Interviewer: The target is a cyclophilin-like fold protein from Mycobacteriaceae.

Target sequence: MTRPVRALQIACSAMLVAACVAPAGRSDTPAPPLRLRVVIGDTTLTGRLFDNATARDLASQLPMTLTFGDLHGVEKGAPLPRKLSVDGMPAGDDPQVGDLGYWAPDGNLVLYYGDVAYWNGIMRIGHLDGDMDALATLSGDFSATVELVG

Starting minibinder: SQAALEAILEILKQARREVRDFLQEQAEKGVPSTSEPVVIADAQYGELAQAIRILQRILAALDREDGDRDADQ

Modelled complex:
């Protein structure tokens, strides 16, 4: 099986090193919260982006239409056209169900709908509102438009 | 029992951590993701992840049933 989803599955165990970060200075004036939506056919998921460099770099490229595939029955991932900045981000994270994440080793945007372990290379960048049943019931690859609200 | 299911959940989570550690170690060593040990371990991670998700949903459903039973008193 040579589908992109399979390469995405195997790449989830890819290299640690990109996630090491130095301390970064921050502006004392917090940026306004950014809201986003993920449009899948007639279904719209809404959420927010966190205030971090990876989330801001994603936001700078929106809107995007991406192809998502399932991984392990717990997440949907889509390759991004380029890697995002990880300045000031931790080495890894343990995402929560409903999180929007970035898999730094492969440059993938990730929607978490099931529990996953801590992984070096996971960057938590946002959170989707409500429950994730809409994601859990999607089969196969699907196209979604990710865009800022407002 | 709910307590027994919770104990099983923790066993599954521990097993998943061990498979995750193996996968991360292979990636750090530069072992190709298409190599047989990595493909097998990735499949094992997936099976554990799905089992954990199913068990978490069962536990959530049992918790709702206990709440409903208490409310009937």
């Amino acid at each position: 099986m040579t589908r992109p989803v399979r390469a995405l599955q195997i790449a989830c165990s890819a290299m640690l090193v990109a996630a090491c970060v130095a301390p970064a200075g921050r502006s004392d004036t917090p940026a306004p919260p950014l809201r986003l939506r993920v449009v899948i056919g007639d279904t719209t998921l809404t959420g927010r982006l966190f205030d971090n460099a990876t989330a801001r770099d994603l936001a700078s490229q929106l809107p995007m239409t991406l192809t998502f595939g399932d991984l392990h029955g717990v997440e949907k991932g889509a390759p991004l056209p380029r890697k995002l900045s990880v300045d000031g981000m931790p080495a890894g994270d343990d995402p929560q169900v409903g999180d929007l994440g970035y898999w730094a080793p492969d440059g993938n945007l990730v929607l978490y709908y099931g529990d996953v372990a801590y992984w070096n290379g996971i960057m938590r960048i946002g959170h989707l509102d409500g429950d994730m049943d809409a994601l859990a019931t999607l089969s196969g690859d699907f196209s979604a438009t990710v865009e800022l609200v407002g | 029992s709910q307590a027994a299911l919770e104990a099983i959940l923790e066993i599954l989570k521990q097993a998943r951590r061990e498979v995750r550690d193996f996968l991360q170690e292979q990636a750090e060593k530069g072992v190709p993701s298409t190599s047989e040990p990595v493909v097998i371990a990735d499949a094992q991670y997936g099976e554990l992840a799905q089992a954990i998700r199913i068990l978490q949903r069962i536990l959530a459903a049992l918790d709702r049933e206990d709440g409903d039973r208490d409310a009937d008193q």

Designer: Every structure and outcome here is a computed prediction, with no laboratory measurement behind it.

Interviewer: What does asparagine in place of the binder's Asp42 do?

Designer: Asp42 hydrogen-bonds to the target's His72. Predicted binding is reduced, so the starting sequence remains the working design. Asparagine only grazes the histidine, and binder Gln50 loses its contact there too. The shape hardly changes, which suggests that the charged carboxylate is the better partner.

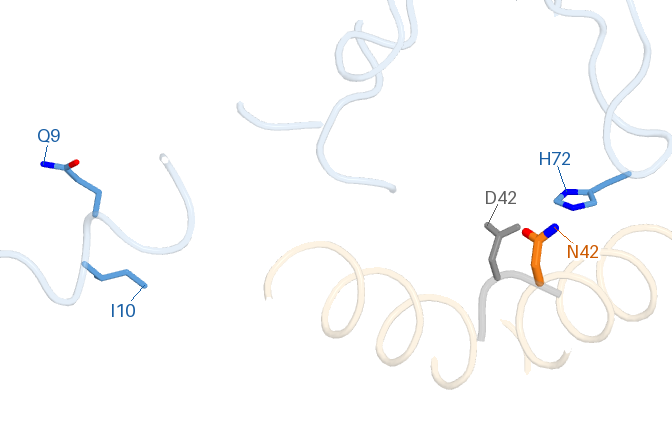
Asparagine (orange) in place of binder Asp42 (gray), with target Gln9, Ile10 and His72 in blue. In every panel, a dashed line is a polar contact in that particular model; only those that persist from model to model count as bonds in the text.

Interviewer: How about arginine in place of Gln56, with lysine in place of Arg57?

Designer: On the binder's second helix, Gln56 brushes target Asp115, and Arg57 forms a salt bridge with target Asp133. This variant comes out far behind in the prediction. Lysine keeps that bridge and Arg56 adds one to Asp115, while binder Gln50 leaves target His72. An extra charge pair is evidently no guarantee of a gain.

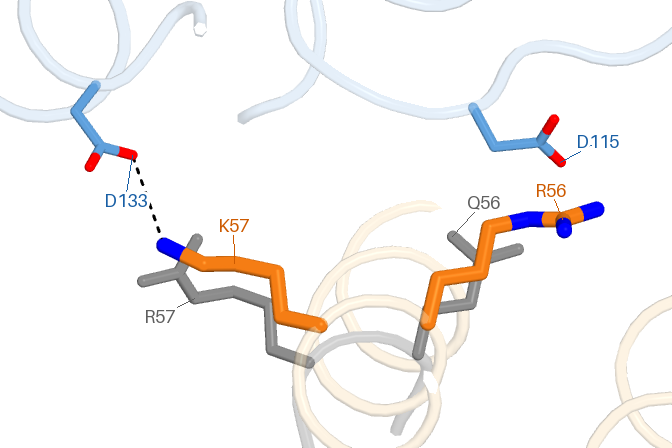
Arginine in place of Gln56 and lysine in place of Arg57, with target Asp115 and Asp133.

Interviewer: And arginine in place of Gln2, plus glutamate in place of Ala71?

Designer: These lie near the binder's ends, without lasting target contacts. Predicted binding is essentially unchanged, and the variant is set aside. Neither new side chain engages the target.

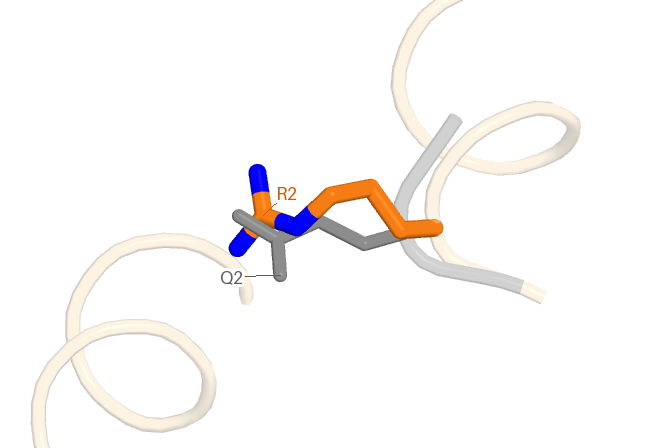
Arginine in place of Gln2, with no target residue close enough to draw.

Interviewer: What happens with phenylalanine in place of Arg16 and glutamine in place of Arg53?

Designer: Arg16, on the first helix, holds target Asp115 through a salt bridge and a hydrogen bond to its backbone, and rests on neighboring Val116 and Ala117. Arg53 lies against target Val74 and Tyr113. Predicted affinity decreases sharply, and the binder cannot be placed reliably. Phenylalanine cannot supply those polar bonds, a plausible cause, though either substitution could be responsible.

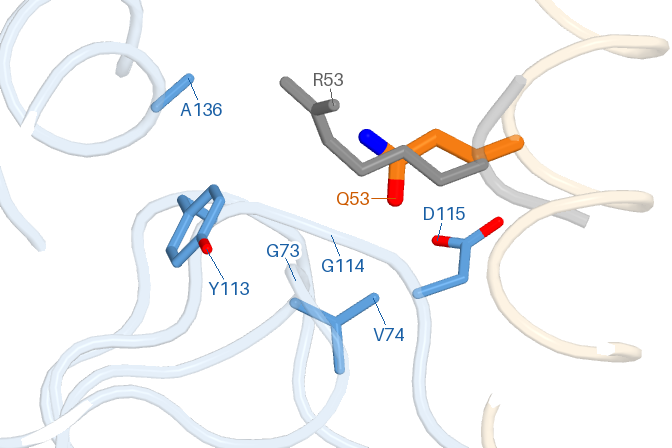
Glutamine in place of Arg53, with target residues including Val74, Tyr113 and Asp115.

Interviewer: What about arginine in place of Gln2, now with lysine in place of Ser33?

Designer: Neither Gln2 nor Ser33, in the binder's loop, holds a target contact. Predicted binding is improved, and both substitutions enter the working design. Lys33 forms a salt bridge with target Asp106. Binder Asp42 also settles against target His72 as binder Gln50 leaves it. Arg2 still makes no stable contact and was in a neutral pair earlier, so the long, positive lysine is the likelier contributor.

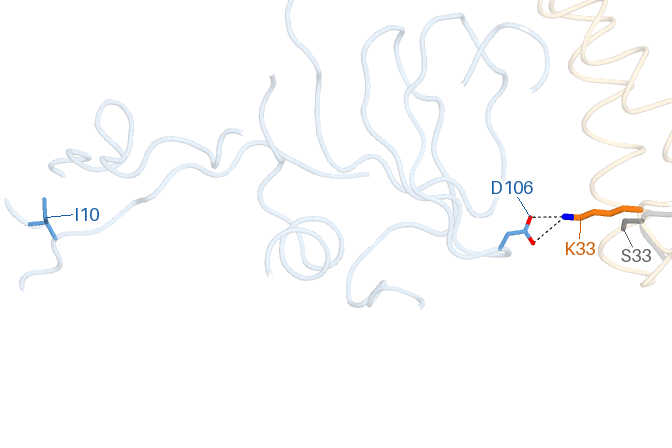
Lysine in place of Ser33, with target Ile10 and Asp106.

Interviewer: And alanine in place of Glu28, with serine in place of Ala51?

Designer: Neither helical position engages the target. The prediction comes out about level, so the working design stands. The new residues also stay out of the interface, although binder Gln50 now meets target His72 and Gly73.

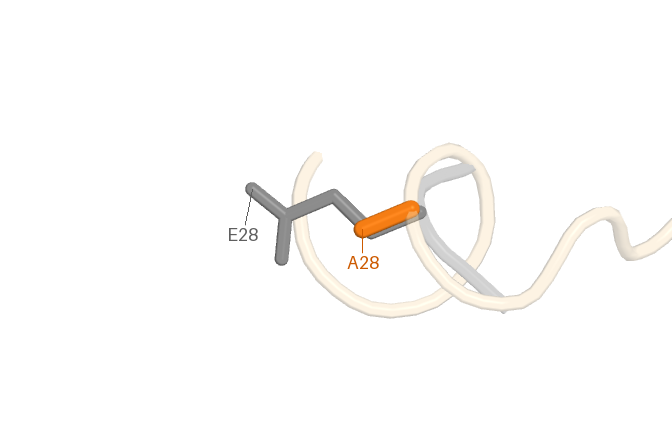
Alanine in place of Glu28, with no target residue nearby.

Interviewer: What does lysine in place of Gln56 do alone?

Designer: In the working design, Gln56 rests against target Asp115. Predicted binding is greatly reduced. Lysine adds a salt bridge there, and binder Gln50 gains hydrogen bonds to the target backbone at His72 and Gly73, so the contacts don't explain the loss. Perhaps another positive charge competes with binder Arg16 for the same aspartate.

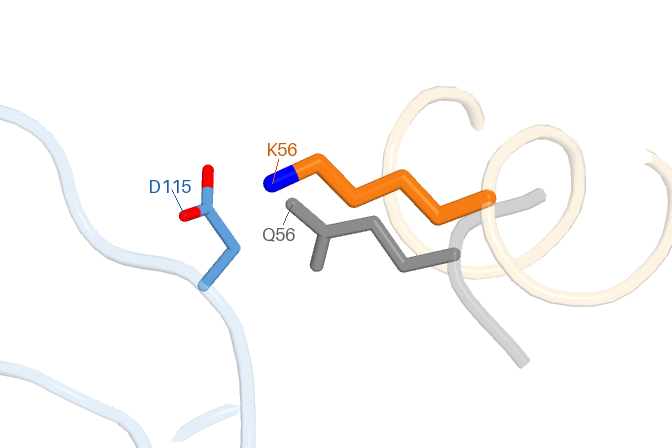
Lysine in place of Gln56, with target Asp115.

Interviewer: How do isoleucine in place of Ala27 and phenylalanine in place of Tyr45 fare?

Designer: Ala27 has no stable partner. Tyr45 sits against target His72, Ala117 and Trp119, hydrogen-bonding to Trp119 and the Ala117 backbone. The variant comes out ahead in the prediction and becomes the working design. Ile27 reaches target Trp103, and Phe45 nestles against target His72, Val116 and Trp119. Binder Gln24 shifts its packing from Trp119 to target Asn120, and binder Arg16 lifts off Val116 and Ala117. Added hydrophobic contact may outweigh the lost hydroxyl's bonds, but the credit cannot be divided.

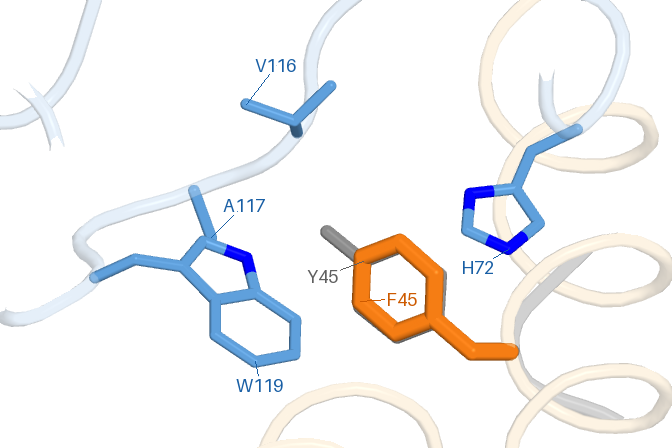
Phenylalanine in place of Tyr45, with target His72, Val116, Ala117 and Trp119.

Interviewer: And phenylalanine in place of Leu23?

Designer: Leu23, on the first helix, leans on target Trp119. Predicted affinity decreases steeply. Phenylalanine still meets that tryptophan, but binder Ile27 loses target Trp103, and binder Gln24 shifts its packing from target Asn120 to Trp119. The bulkier ring probably disturbs its neighbors' fit.

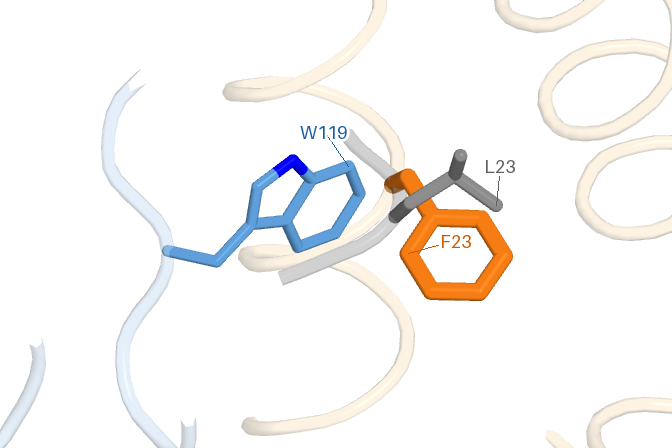
Phenylalanine in place of Leu23, with target Trp119.

Interviewer: What about asparagine in place of Gln24 and tyrosine in place of Ile27?

Designer: Gln24 lies against target Asn120 and hydrogen-bonds to its backbone, while Ile27 contacts target Trp103. The pair falls far behind in the prediction. Those contacts disappear: Asn24 rests on target Trp119, which Tyr27 merely skims. Asparagine may be too short for the backbone bond, and tyrosine too large for isoleucine's spot.

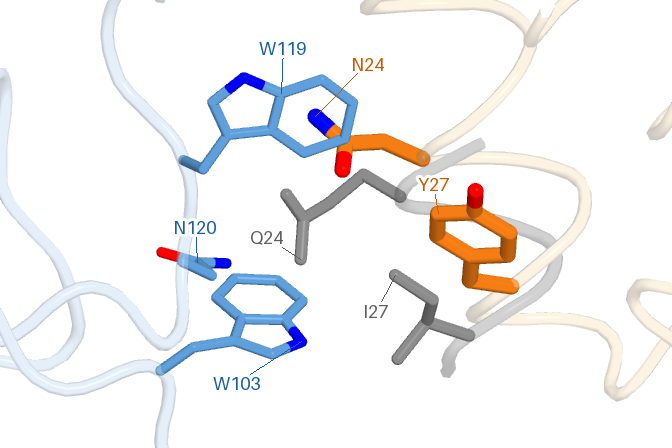
Asparagine in place of Gln24 and tyrosine in place of Ile27, with target Trp103, Trp119 and Asn120.

Interviewer: Suppose asparagine in place of Gln24 comes with asparagine in place of Gln50?

Designer: Gln24 holds target Asn120, and Gln50 lies along target His72 and Gly73. Again, predicted binding is greatly reduced. Both asparagines make only glancing contacts. Binder Ile27 loses target Trp103, and binder Asp42 and Phe45 stop packing against His72, although binder Arg53 gains a bond to the Gly73 backbone. Shortening both amides by a carbon seems to loosen both helices' grip.

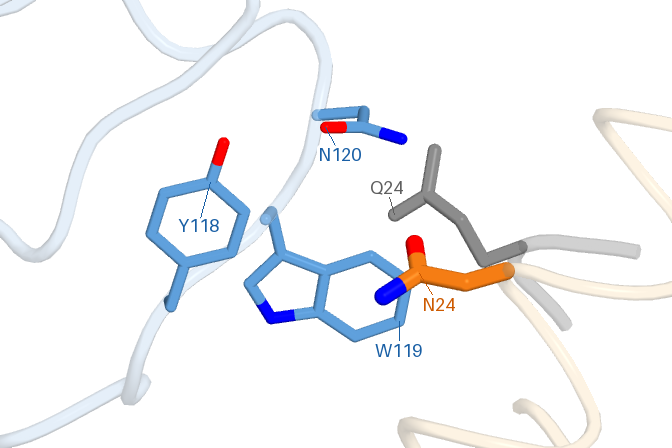
Asparagine in place of Gln24, with target Tyr118, Trp119 and Asn120.

Interviewer: And serine in place of Thr34?

Designer: This binder loop residue has no lasting target contact. Predicted affinity stays about the same, and threonine is retained. Serine finds no partner either, so the missing methyl group probably matters little.

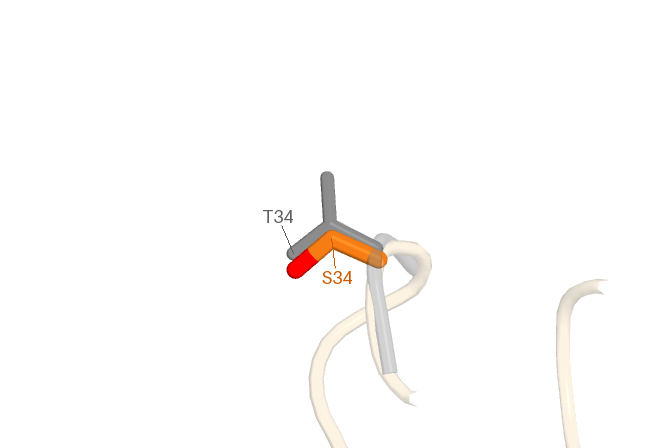
Serine in place of Thr34, with no target residue nearby.

Interviewer: What does histidine in place of Gln24 do?

Designer: It replaces the amide bonded to the backbone of target Asn120. Predicted affinity decreases sharply. Histidine lies against target Trp119 without making that bond. As a lone substitution, this shows that position 24 matters in the prediction, probably through glutamine's reach and flexibility.

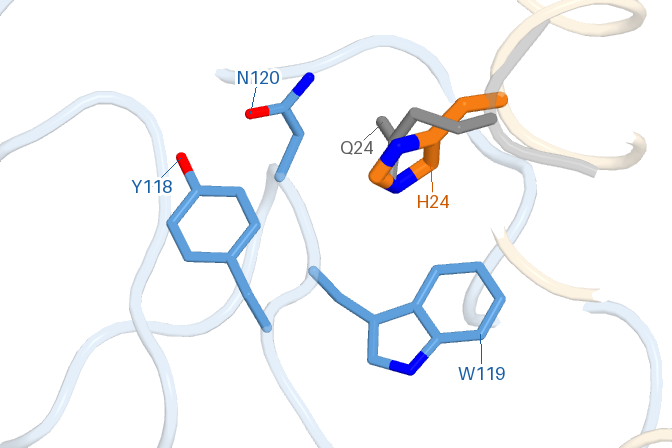
Histidine in place of Gln24, with the old binder laid onto the new pose beside target Tyr118, Trp119 and Asn120.

Interviewer: How about serine in place of Gln24 and leucine in place of Phe45?

Designer: Gln24 grips target Asn120, while Phe45 spans target His72, Val116 and Trp119. In the prediction, this variant comes out far behind. Serine scarcely reaches Trp119, and leucine loses Val116. Other contacts rearrange, with binder Ala49 leaving target Val74 and binder Gln56 bonding to target Asp115. The smaller side chains probably leave the interface underfilled.

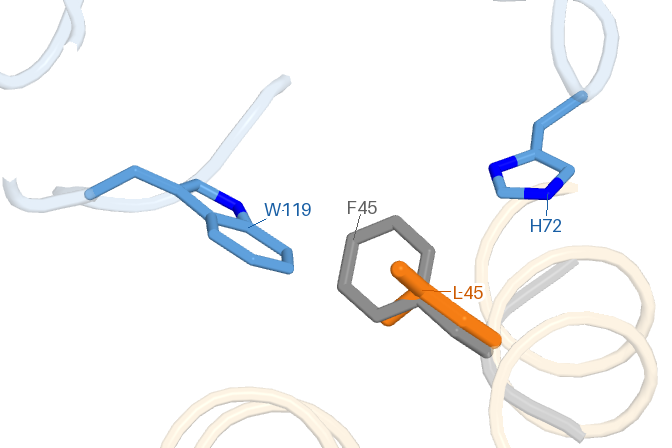
Leucine in place of Phe45, with the old binder laid onto the new pose beside target His72 and Trp119.

Interviewer: And glutamate in place of Ile11, with threonine in place of Asp42?

Designer: Ile11 doesn't engage the target, whereas Asp42 touches and hydrogen-bonds to target His72. Predicted binding is reduced. Threonine only brushes the histidine, the binder shifts, and its Gln24 picks up target Trp119. The lost bond echoes asparagine at position 42, though a charge at position 11 might also disturb the binder's own packing.

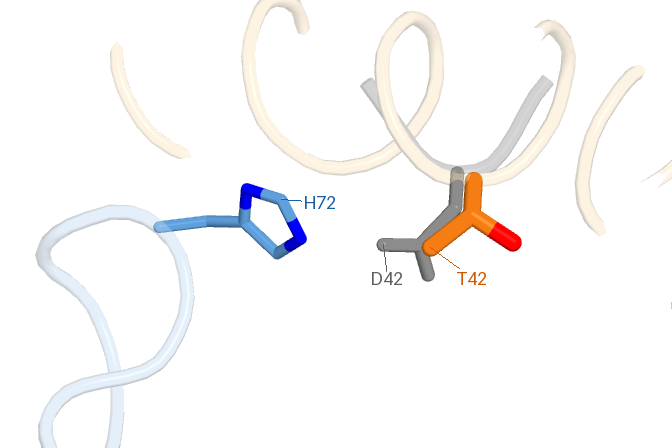
Threonine in place of Asp42, with target His72.

Interviewer: What happens with isoleucine in place of Arg20?

Designer: Arg20 lies on target Trp119 and hydrogen-bonds to the backbone of target Tyr118. Predicted affinity increases, and isoleucine joins the working design. It keeps the tryptophan contact, while binder Arg17 takes over the backbone bond and binder Gln24 also meets Trp119. A compact hydrophobic side chain probably suits the indole ring, with a neighbor doing the polar work.

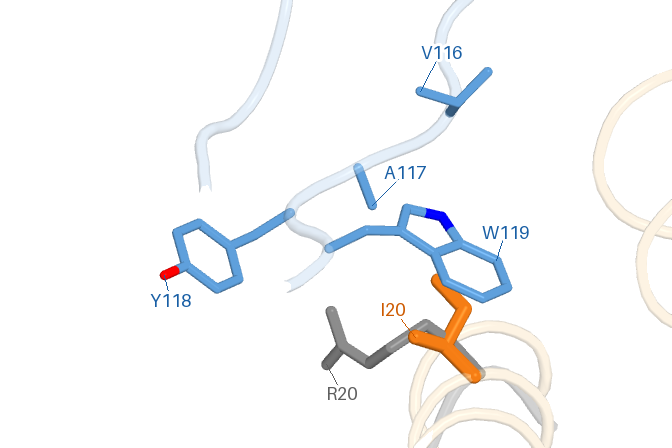
Isoleucine in place of Arg20, with target Val116, Ala117, Tyr118 and Trp119.

Interviewer: What about glutamate in place of Arg16 and alanine in place of Gln24?

Designer: Arg16 pairs with target Asp115, and Gln24 now contacts target Trp119 and Asn120. Predicted binding is greatly reduced, and no dependable arrangement of the complex emerges. Glutamate would presumably repel the aspartate, and alanine has no side-chain amide to bond with.

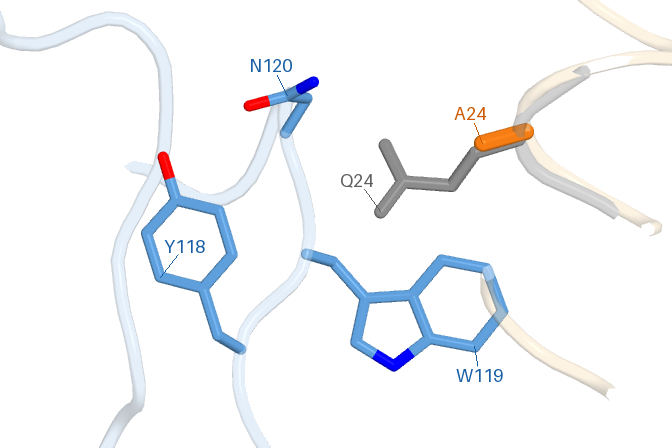
Alanine in place of Gln24, with the variant laid onto the earlier pose beside target Tyr118, Trp119 and Asn120.

Interviewer: And leucine in place of Gln56, with lysine in place of Arg57?

Designer: Gln56 now hydrogen-bonds to target Asp115, and Arg57 bridges to target Asp133. Predicted binding is about unchanged, and neither substitution is kept. Leucine hardly contacts Asp115, while lysine preserves the bridge. This suggests that the earlier loss involving Lys57 came mainly from arginine at position 56.

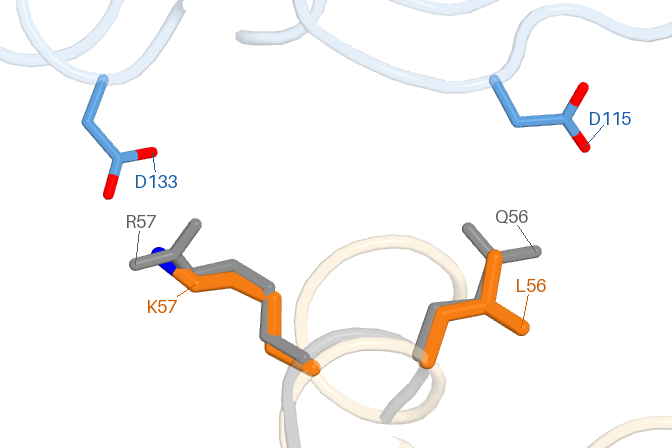
Leucine in place of Gln56 and lysine in place of Arg57, with target Asp115 and Asp133.

Interviewer: How do leucine in place of Arg16 and isoleucine in place of Gln24 fare?

Designer: The original residues bond to target Asp115 and Asn120, respectively. The variant comes out far behind in the prediction, with its placement too uncertain to read contacts from. Hydrocarbon side chains cannot make those bonds, which probably explains the loss, though their shares are unknown.

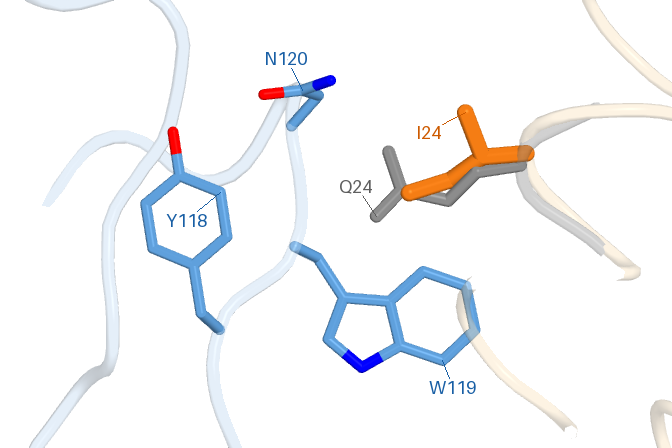
Isoleucine in place of Gln24, with the variant laid onto the earlier pose beside target Tyr118, Trp119 and Asn120.

Interviewer: Which design is best overall?

Designer: The working design carrying Arg2, Ile20, Ile27, Lys33 and Phe45. Its predicted binding is greatly improved over the start, and its interface is modelled with confidence.

Final sequence: SRAALEAILEILKQARREVIDFLQEQIEKGVPKTSEPVVIADAQFGELAQAIRILQRILAALDREDGDRDADQ

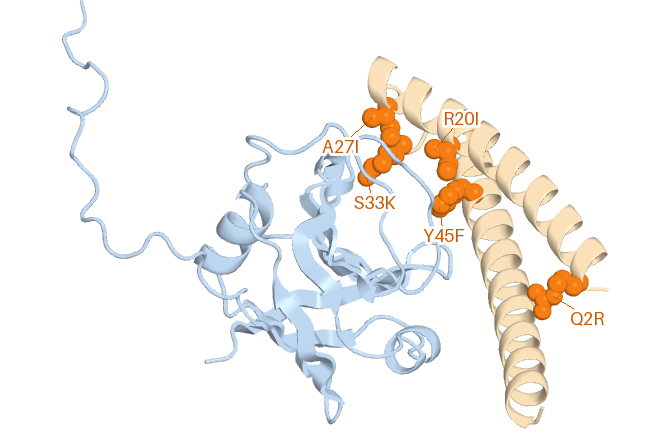
The final complex, with the target pale blue, the binder pale orange and the substituted side chains as orange spheres.

Interviewer: So what does this target want from a binder?

Designer: The predictions favor well-fitted hydrophobic side chains against the target's tryptophans: binder Ile20, Leu23 and Phe45 around Trp119, and binder Ile27 on Trp103. Around these, they favor binder Gln24 reaching the target's Asn120 backbone and binder Asp42 bonding to target His72. Positive side chains at binder positions 16, 33 and 57 pair with target Asp115, Asp106 and Asp133, respectively. Binder Arg17 bonds to the target's Tyr118 backbone, while binder Ala49, Gln50 and Arg53 cover the target's stretch from His72 to Val74.

The predictions argue against a positive charge at binder position 56, phenylalanine at 23, and giving up Asp42 or Gln24. Every variant lacking Arg16 also falls far behind, although each carries a second substitution. Most changes away from the interface leave predicted binding about where it is.